# Single substitutions in a minibinder against a head-tail adaptor protein

Target, a head-tail adaptor protein or one domain of it: MRSGKLRHRVEVLSLSADLAPVSHGSRWASIRAKEAADAPAATGLRSPAMIEVRARYSAELIQGRYLRSGPRLLHITGARDPLGTGAELVLSCHELIGLPGEHRPLDGAPAACRAHLTHNAPYLDDMGQVTDYRTRAEVALLEIGRPQVDDQLLVAGTLYTITGYADETDDGVVRGLWLEAS

Starting binder, 94 residues: YNFSEAEKAALAAELKAIAEARRKKYGVPDDEHLPNFVERAIRRVFSLGLSKEQAIQLFIKLLMARIGRRLREMERKRAARARSSGGSRRRRRR

Co-folded model of the target and the binder:
């Protein structure tokens, strides 16, 4: 029962309670970008454009999981069975788009991760006063897990030190980090 | 170089004492992340097969880079407060 439209090989991933990626195998799918007249530039790691993914029915294709197709990483935000027969799933996804980078734990092995950088973001102290302006990163939990303060992050040729979390951006998919150039 | 467990414990205690002495020497205020940094830096230097002298030298290098970042942060906060206070003109009325 193969559709002639299923041209992409995708790996299905979930995030464990310990923030480690777990593979649920690979399968054929079609990946189709939603057409938008004036798609805005990305303002963060998660693209605002919806991507439609179609595949044969599988219990592993669940909202909240991820699809990886080559360099592309998609987060599944919805899943529906359009015919109600258990033949096919249609997934709503958003792509995680960032610069290539590398997370360098102080006491662990380096790992590749993508990052979206916002330079000159205002940094506030506990009293709500701006203390300076810093670089903020958004990273995918699936790729970085739980990074620690004092780890390093290499992005676009610049080495940064992680100085803290930007808690306002943590949504269980994307994590915000404050950076200082090394 | 491979340390015995007793040698590791003694060296770790020495490195922690160095960290506390340097924190006090440079007047670094509360830094909630410093204890965790120290434990991780100790694990890093033990992972590299270094001699005792080399391990101490690397640990001090890592520690002083960490302390330097904290001191620069304190200086940035001090400068920002000065700009905020200077932005409100004080009147002299007497």
């Amino acid at each position: 029962m193969r559709s002639g439209k299923l041209r992409h090989r995708v790996e299905v991933l979930s995030l464990s309670a310990d923030l480690a990626p777990v593979s649920h195998g690979s399968r054929w799918a079609s990946i189709r970008a939603k057409e938008a007249a004036d798609a805005p530039a990305a303002t963060g790691l998660r693209s605002p454009a919806m991507i439609e993914v179609r595949a044969r029915y599988s219990a592993e294709l669940i909202q909240g999981r991820y699809l990886r197709s080559g360099p592309r990483l998609l987060h599944i935000t919805g899943a529906r069975d359009p015919l109600g027969t258990g033949a096919e799933l249609v997934l709503s996804c958003h792509e995680l788009i960032g610069l290539p980078g590398e997370h360098r734990p102080l006491d662990g092995a380096p790992a590749a991760c993508r990052a979206h950088l916002t330079h000159n973001a205002p940094y506030l102290d506990d009293m709500g006063q701006v203390t300076d302006y810093r670089t903020r990163a958004e990273v995918a939990l699936l790729e970085i897990g739980r990074p620690q303060v004092d780890d390093q992050l290499l992005v676009a040729g610049t080495l940064y030190t992680i100085t803290g979390y930007a808690d306002e951006t943590d949504d269980g998919v994307v994590r915000g980090l404050w950076l200082e150039a090394s | 170089y491979n340390f015995s467990e007793a040698e590791k414990a003694a060296l770790a205690a020495e490195l922690k004492a160095i960290a506390e002495a340097r924190r006090k020497k440079y007047g670094v205020p509360d830094d909630e992340h410093l204890p965790n940094f120290v434990e991780r830096a100790i694990r890093r230097v033990f992972s590299l097969g270094l001699s005792k002298e080399q391990a101490i030298q690397l640990f001090i290098k890592l520690l002083m880079a960490r302390i330097g970042r904290r001191l620069r942060e304190m200086e940035r906060k001090r400068a920002a407060r000065a700009r905020s206070s200077g932005g409100s003109r004080r009147r002299r009325r007497r």

The site combines strand residues of the target, including T131, D132, R134, D150, D151, T161 and E180, with loop residues L106, D107, Q148 and V149. It is largely acidic. Binder helix 2 lies against the loops and reaches D150 and D151, while helix 3 runs from D150 past E180 to T131.

All structures and outcomes here are computed, and none has been tested by experiment. Each variant is compared with the parent sequence, the best design up to that point.

## H33→N

Predicted affinity is essentially unchanged by H33→N. Binder H33, in helix 2, rests against target V149, and the smaller asparagine does the same, so this contact does not appear to need the imidazole ring. H33 is retained.

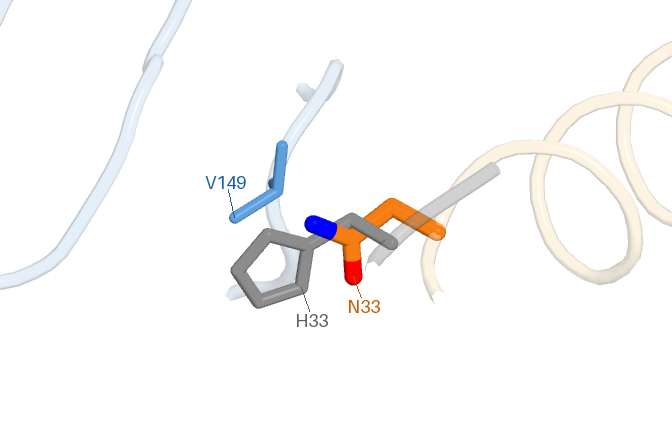
H33→N beside target V149, with the old side chain in gray, the new one in orange and target residues in blue. In every panel, a dashed line is a polar contact in that particular model; the text counts only contacts that most of the models share.

## R40→Y

R40→Y is predicted to destabilize the complex severely. Binder R40, in helix 2, forms salt bridges with target D107 and D151, donates a hydrogen bond to the V149 backbone, and lies against L106, D107 and Q148. The tyrosine variant has no reliably modelled binding mode. A rigid, neutral ring probably cannot replace a charged group that links both acids, and R40 stays.

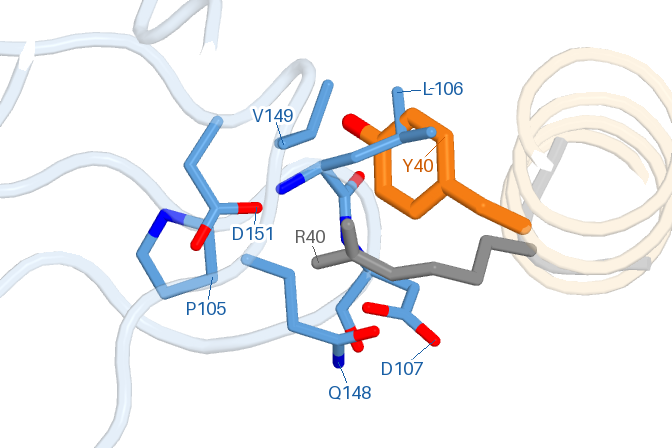
R40→Y, overlaid on the parent pose, among target P105, L106, D107, Q148, V149 and D151.

## R76→K

R76→K is computed to be about neutral. In helix 3, binder R76 leans on target D132 and pairs with both D132 and E180, but also sits near the like-charged R134. Lysine only grazes E180. Losing the salt bridges may be offset by less repulsion from R134, while the positive charge still suits the nearby acids. The parent sequence is kept.

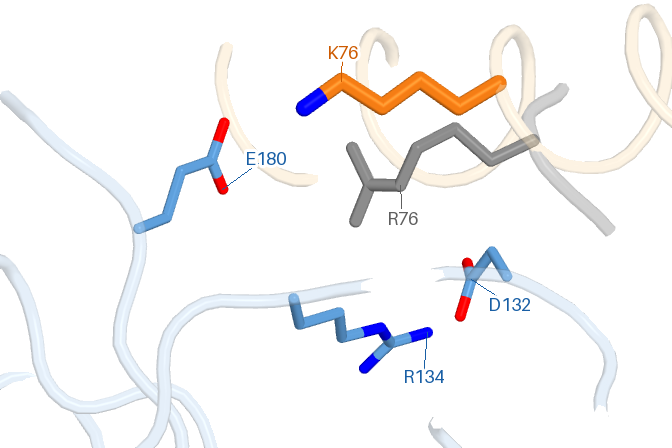
R76→K with target D132, R134 and E180.

## R69→E

With R69→E, predicted affinity decreases sharply. Binder R69, in helix 3, forms a salt bridge with target D150 and lies against T161 and E180. With glutamate, the binder cannot be placed on the target with confidence. Repulsion from the flanking carboxylates, added to the lost salt bridge, is a likely cause, and the substitution is dropped.

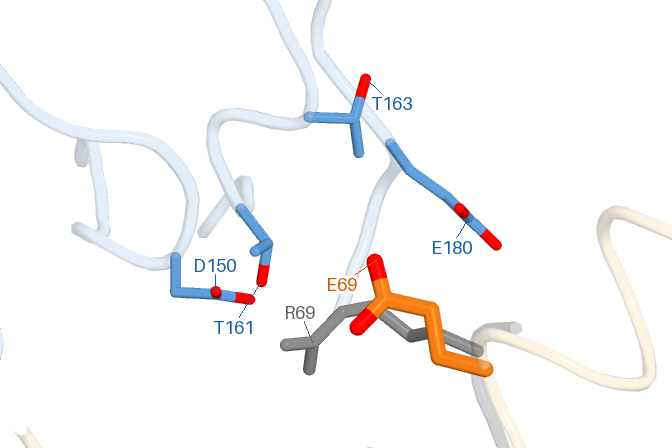
R69→E, overlaid on the parent pose, with target D150, T161, T163 and E180.

## R81→K

R81→K makes no appreciable difference to predicted affinity. Neither arginine nor lysine holds a persistent contact with the target from this helix 3 position, and the charge is conserved. The parent sequence stands.

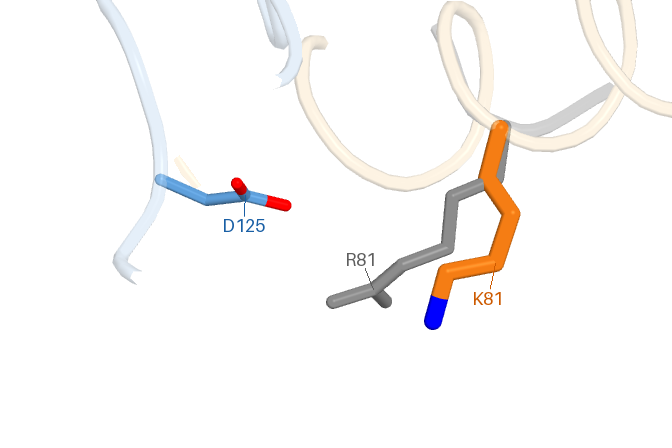
R81→K with target D125.

## R76→Y

R76→Y is computed to be unfavorable. Tyrosine still rests on target D132 but cannot form the salt bridges that arginine makes with D132 and E180. Lysine also lacks those bridges and is tolerated, so the cost more plausibly comes from removing the positive charge or adding a bulky ring. R76 is kept.

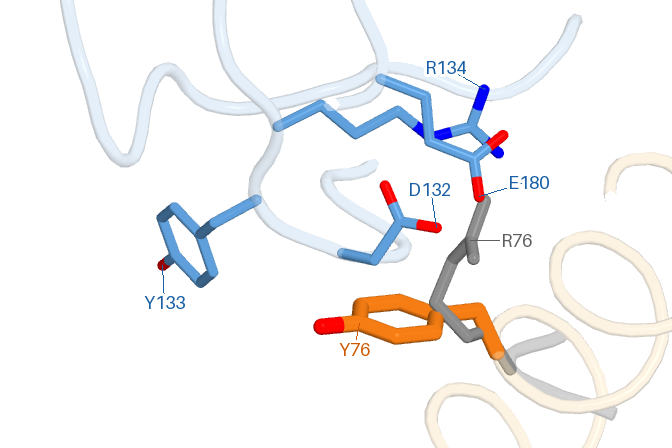
R76→Y with target D132, Y133, R134 and E180.

## R40→T

Predicted affinity decreases steeply with R40→T, and no dependable pose is obtained. Threonine is polar but short and uncharged, and presumably cannot span the distance to target D107, D151 and the V149 backbone as arginine does. The variant is set aside.

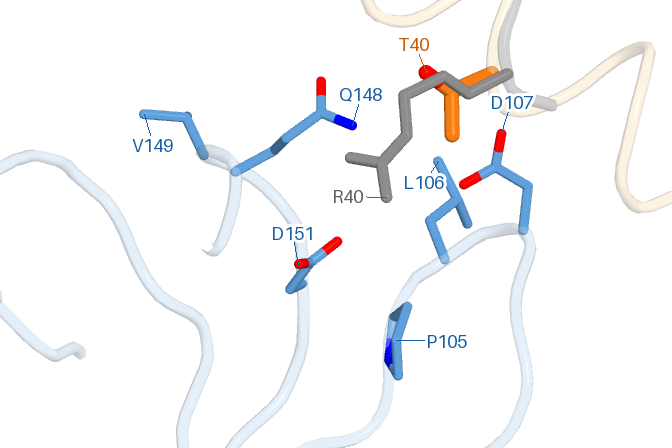
R40→T, overlaid on the parent pose, among target P105, L106, D107, Q148, V149 and D151.

## R40→L

R40→L is computed to be strongly unfavorable, again leaving the binder's placement uncertain. Leucine could in principle pack against target L106, but it offers nothing to the aspartates or the backbone carbonyl. Aromatic, small polar and aliphatic replacements all fare alike, suggesting that this position depends on arginine's combination of reach, charge and hydrogen bonding. R40 remains.

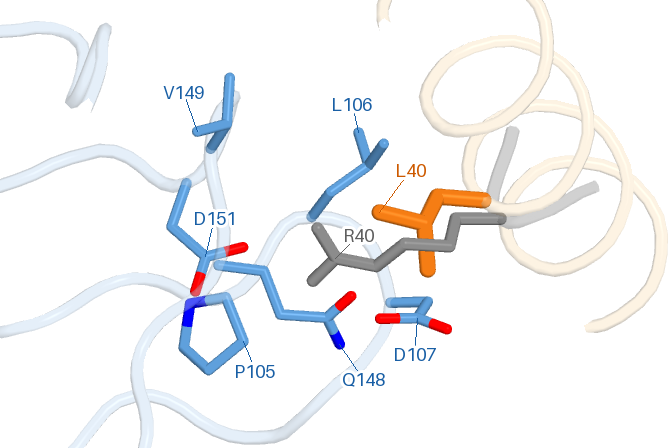
R40→L, overlaid on the parent pose, among target P105, L106, D107, Q148, V149 and D151.

## R43→Q

R43→Q is predicted to destabilize the complex. Binder R43, one helical turn beyond R40, forms its own salt bridge with target D107, whereas glutamine makes only marginal contact there. A neutral amide appears to be a poor substitute for the charge pair, and the substitution is not adopted.

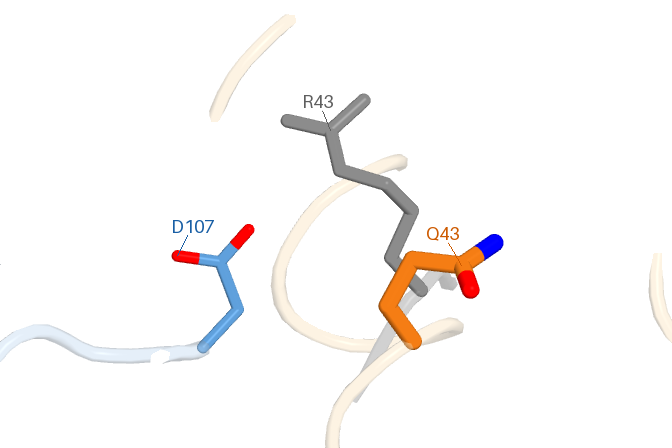
R43→Q beside target D107.

## R69→S

R69→S causes a large decrease in predicted affinity. Serine forms a hydrogen bond with target E180 but gives up the D150 salt bridge and the packing on T161. Further along helix 3, binder R76 no longer rests on D132, and A80 loses T131. Since serine and glutamate are both costly, the long cationic side chain itself probably matters, perhaps by holding the helix in place. R69 is retained.

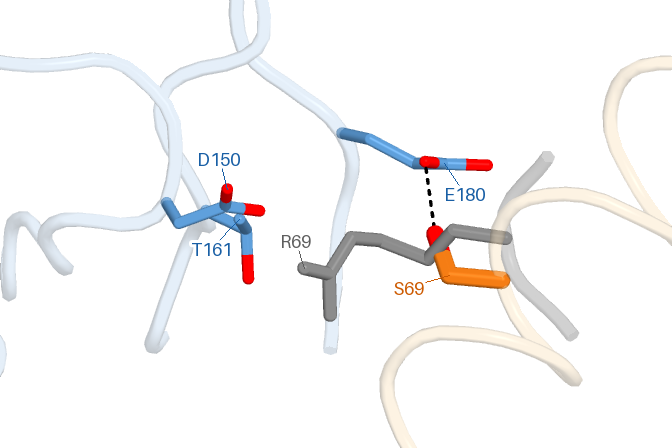
R69→S with target D150, T161 and E180.

## L34→M

L34→M is computed to be favorable. Neither leucine nor methionine makes a lasting contact with the target from this helix 2 position, and the differences appear in helix 3. Binder E73 now packs against target R134 and A80 against D132, although K77 comes near the like-charged R134 and R72 loses its salt bridge with E180. The more flexible methionine may alter how the binder's helices settle, but the contacts do not clearly explain the gain. M34 enters the parent sequence.

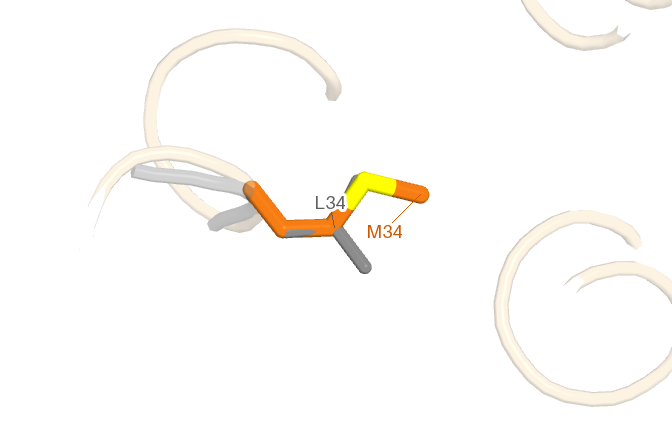
L34→M, with no target residue close enough to be drawn.

## R43→P

In the M34 background, R43→P is predicted to destabilize the complex greatly. Proline loses the salt bridge with target D107 and makes no consistent contact in its place. Binder R44 also leaves L106 and E73 stops packing on R134, while R72 regains E180. Proline removes the charge, as glutamine does, but also lacks a backbone amide hydrogen and may distort helix 2 next to R40. R43 stays.

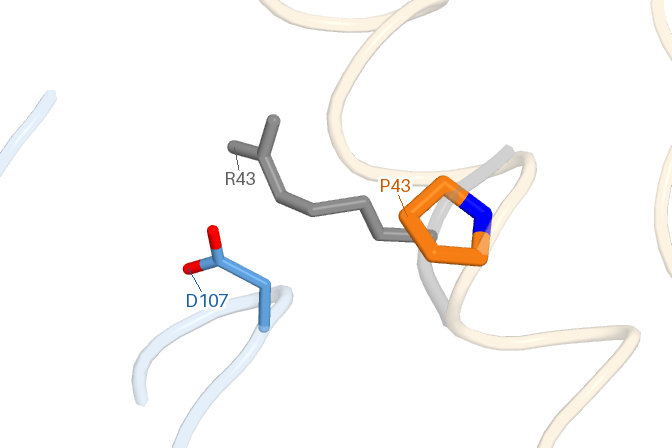
R43→P beside target D107.

## R66→A

Predicted affinity increases with R66→A. Binder R66, in helix 3, lies against target D150 and forms a salt bridge with it, while alanine scarcely reaches that residue. Binder R70 now pairs with D150, and R72 recovers its bridge to E180. K77 is no longer close to target R134, although the packing of R44 on L106 and of E73 on R134 is lost.

One interpretation is that R66 is redundant in a crowded cluster of arginines, and that a small, helix-favoring residue lets R70 take over. A66 joins M34 in the parent sequence.

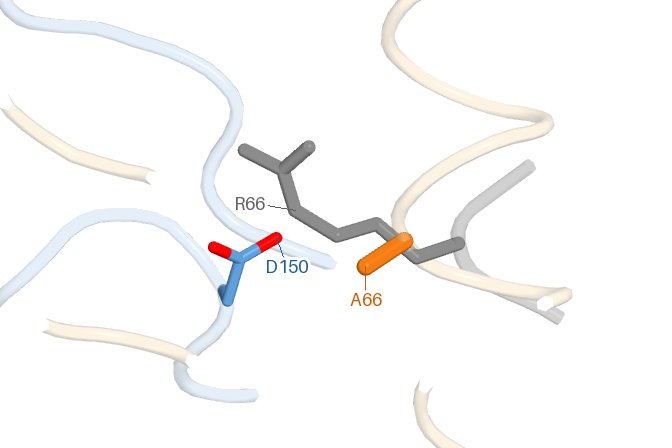
R66→A beside target D150.

## L11→I

L11→I is predicted neither to stabilize nor to destabilize the complex noticeably. This helix 1 position has no sustained contact with the target in either form. Binder R76 gains packing against target R134, without an evident benefit, and L11 is kept.

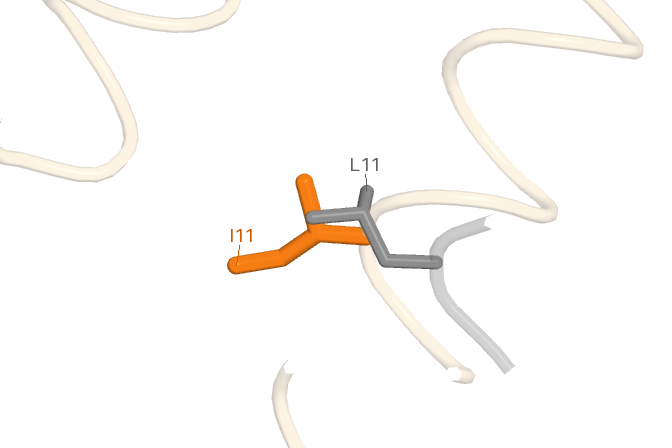
L11→I, with no target residue close enough to be drawn.

## R90→G

For R90→G, predicted affinity stays about level. Binder R90 lies in the arginine-rich C-terminal tail, and neither it nor glycine engages the target steadily. This particular charge appears to contribute little, and the parent sequence is unchanged.

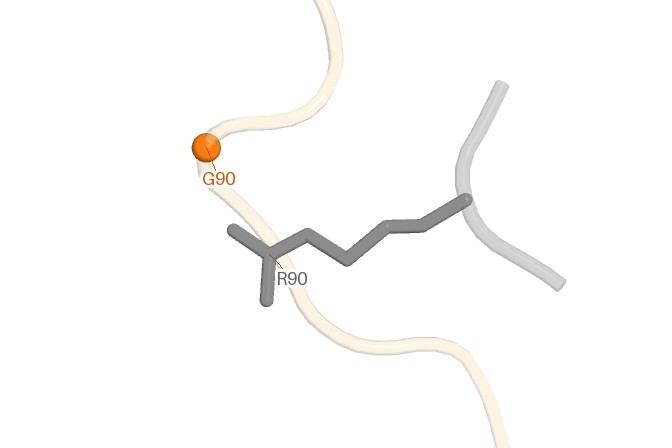
R90→G, with the parent binder overlaid on the variant's pose and no target residue close enough to be drawn.

## The resulting design

The best design carries L34→M/R66→A: YNFSEAEKAALAAELKAIAEARRKKYGVPDDEHMPNFVERAIRRVFSLGLSKEQAIQLFIKLLMAAIGRRLREMERKRAARARSSGGSRRRRRR

Its predicted affinity is higher than that of the starting binder, and its interface is modelled with confidence.

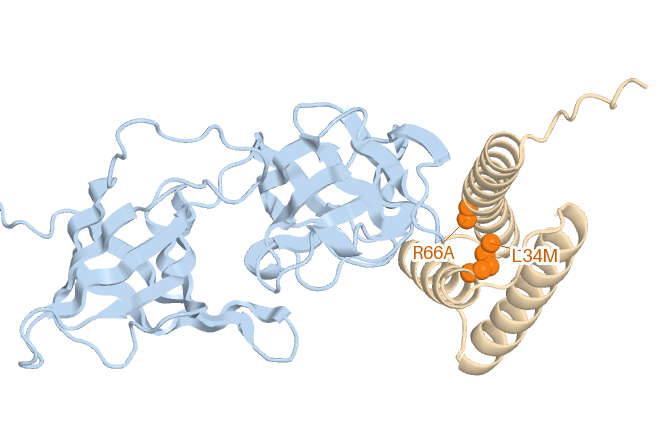
The whole final complex, with the target in pale blue, the binder in pale orange and the side chains changed by L34→M/R66→A as orange spheres.

## What the predictions favor at this site

The predictions favor long, positively charged side chains aimed at specific acids of the target. Binder R40, linking D107, D151 and the V149 backbone, and binder R69, pairing with D150 beside T161, tolerate none of the replacements tried. R43 is also preferred opposite D107. Position 76, near target D132, accepts arginine or lysine but does worse with tyrosine.

Other modelled contacts surround these anchors. Binder F37 packs on target L106 and D150, N36 bonds to Q148, R70 pairs with D150, R72 with E180 and E73 with R134, while A80 and R83 meet T131. These positions were not varied, so their individual importance is unknown. Position 33 covers V149 with either histidine or asparagine.

More positive charge is not always better: alanine is favored over arginine at 66, where neighboring arginines can serve D150. Methionine is favored at 34, apparently indirectly, and the substitutions tried at 11, 81 and 90 matter little. The predictions argue against neutral residues at 40, 43 and 69, an acid facing target D150 and E180, and proline in the contacting stretch of helix 2.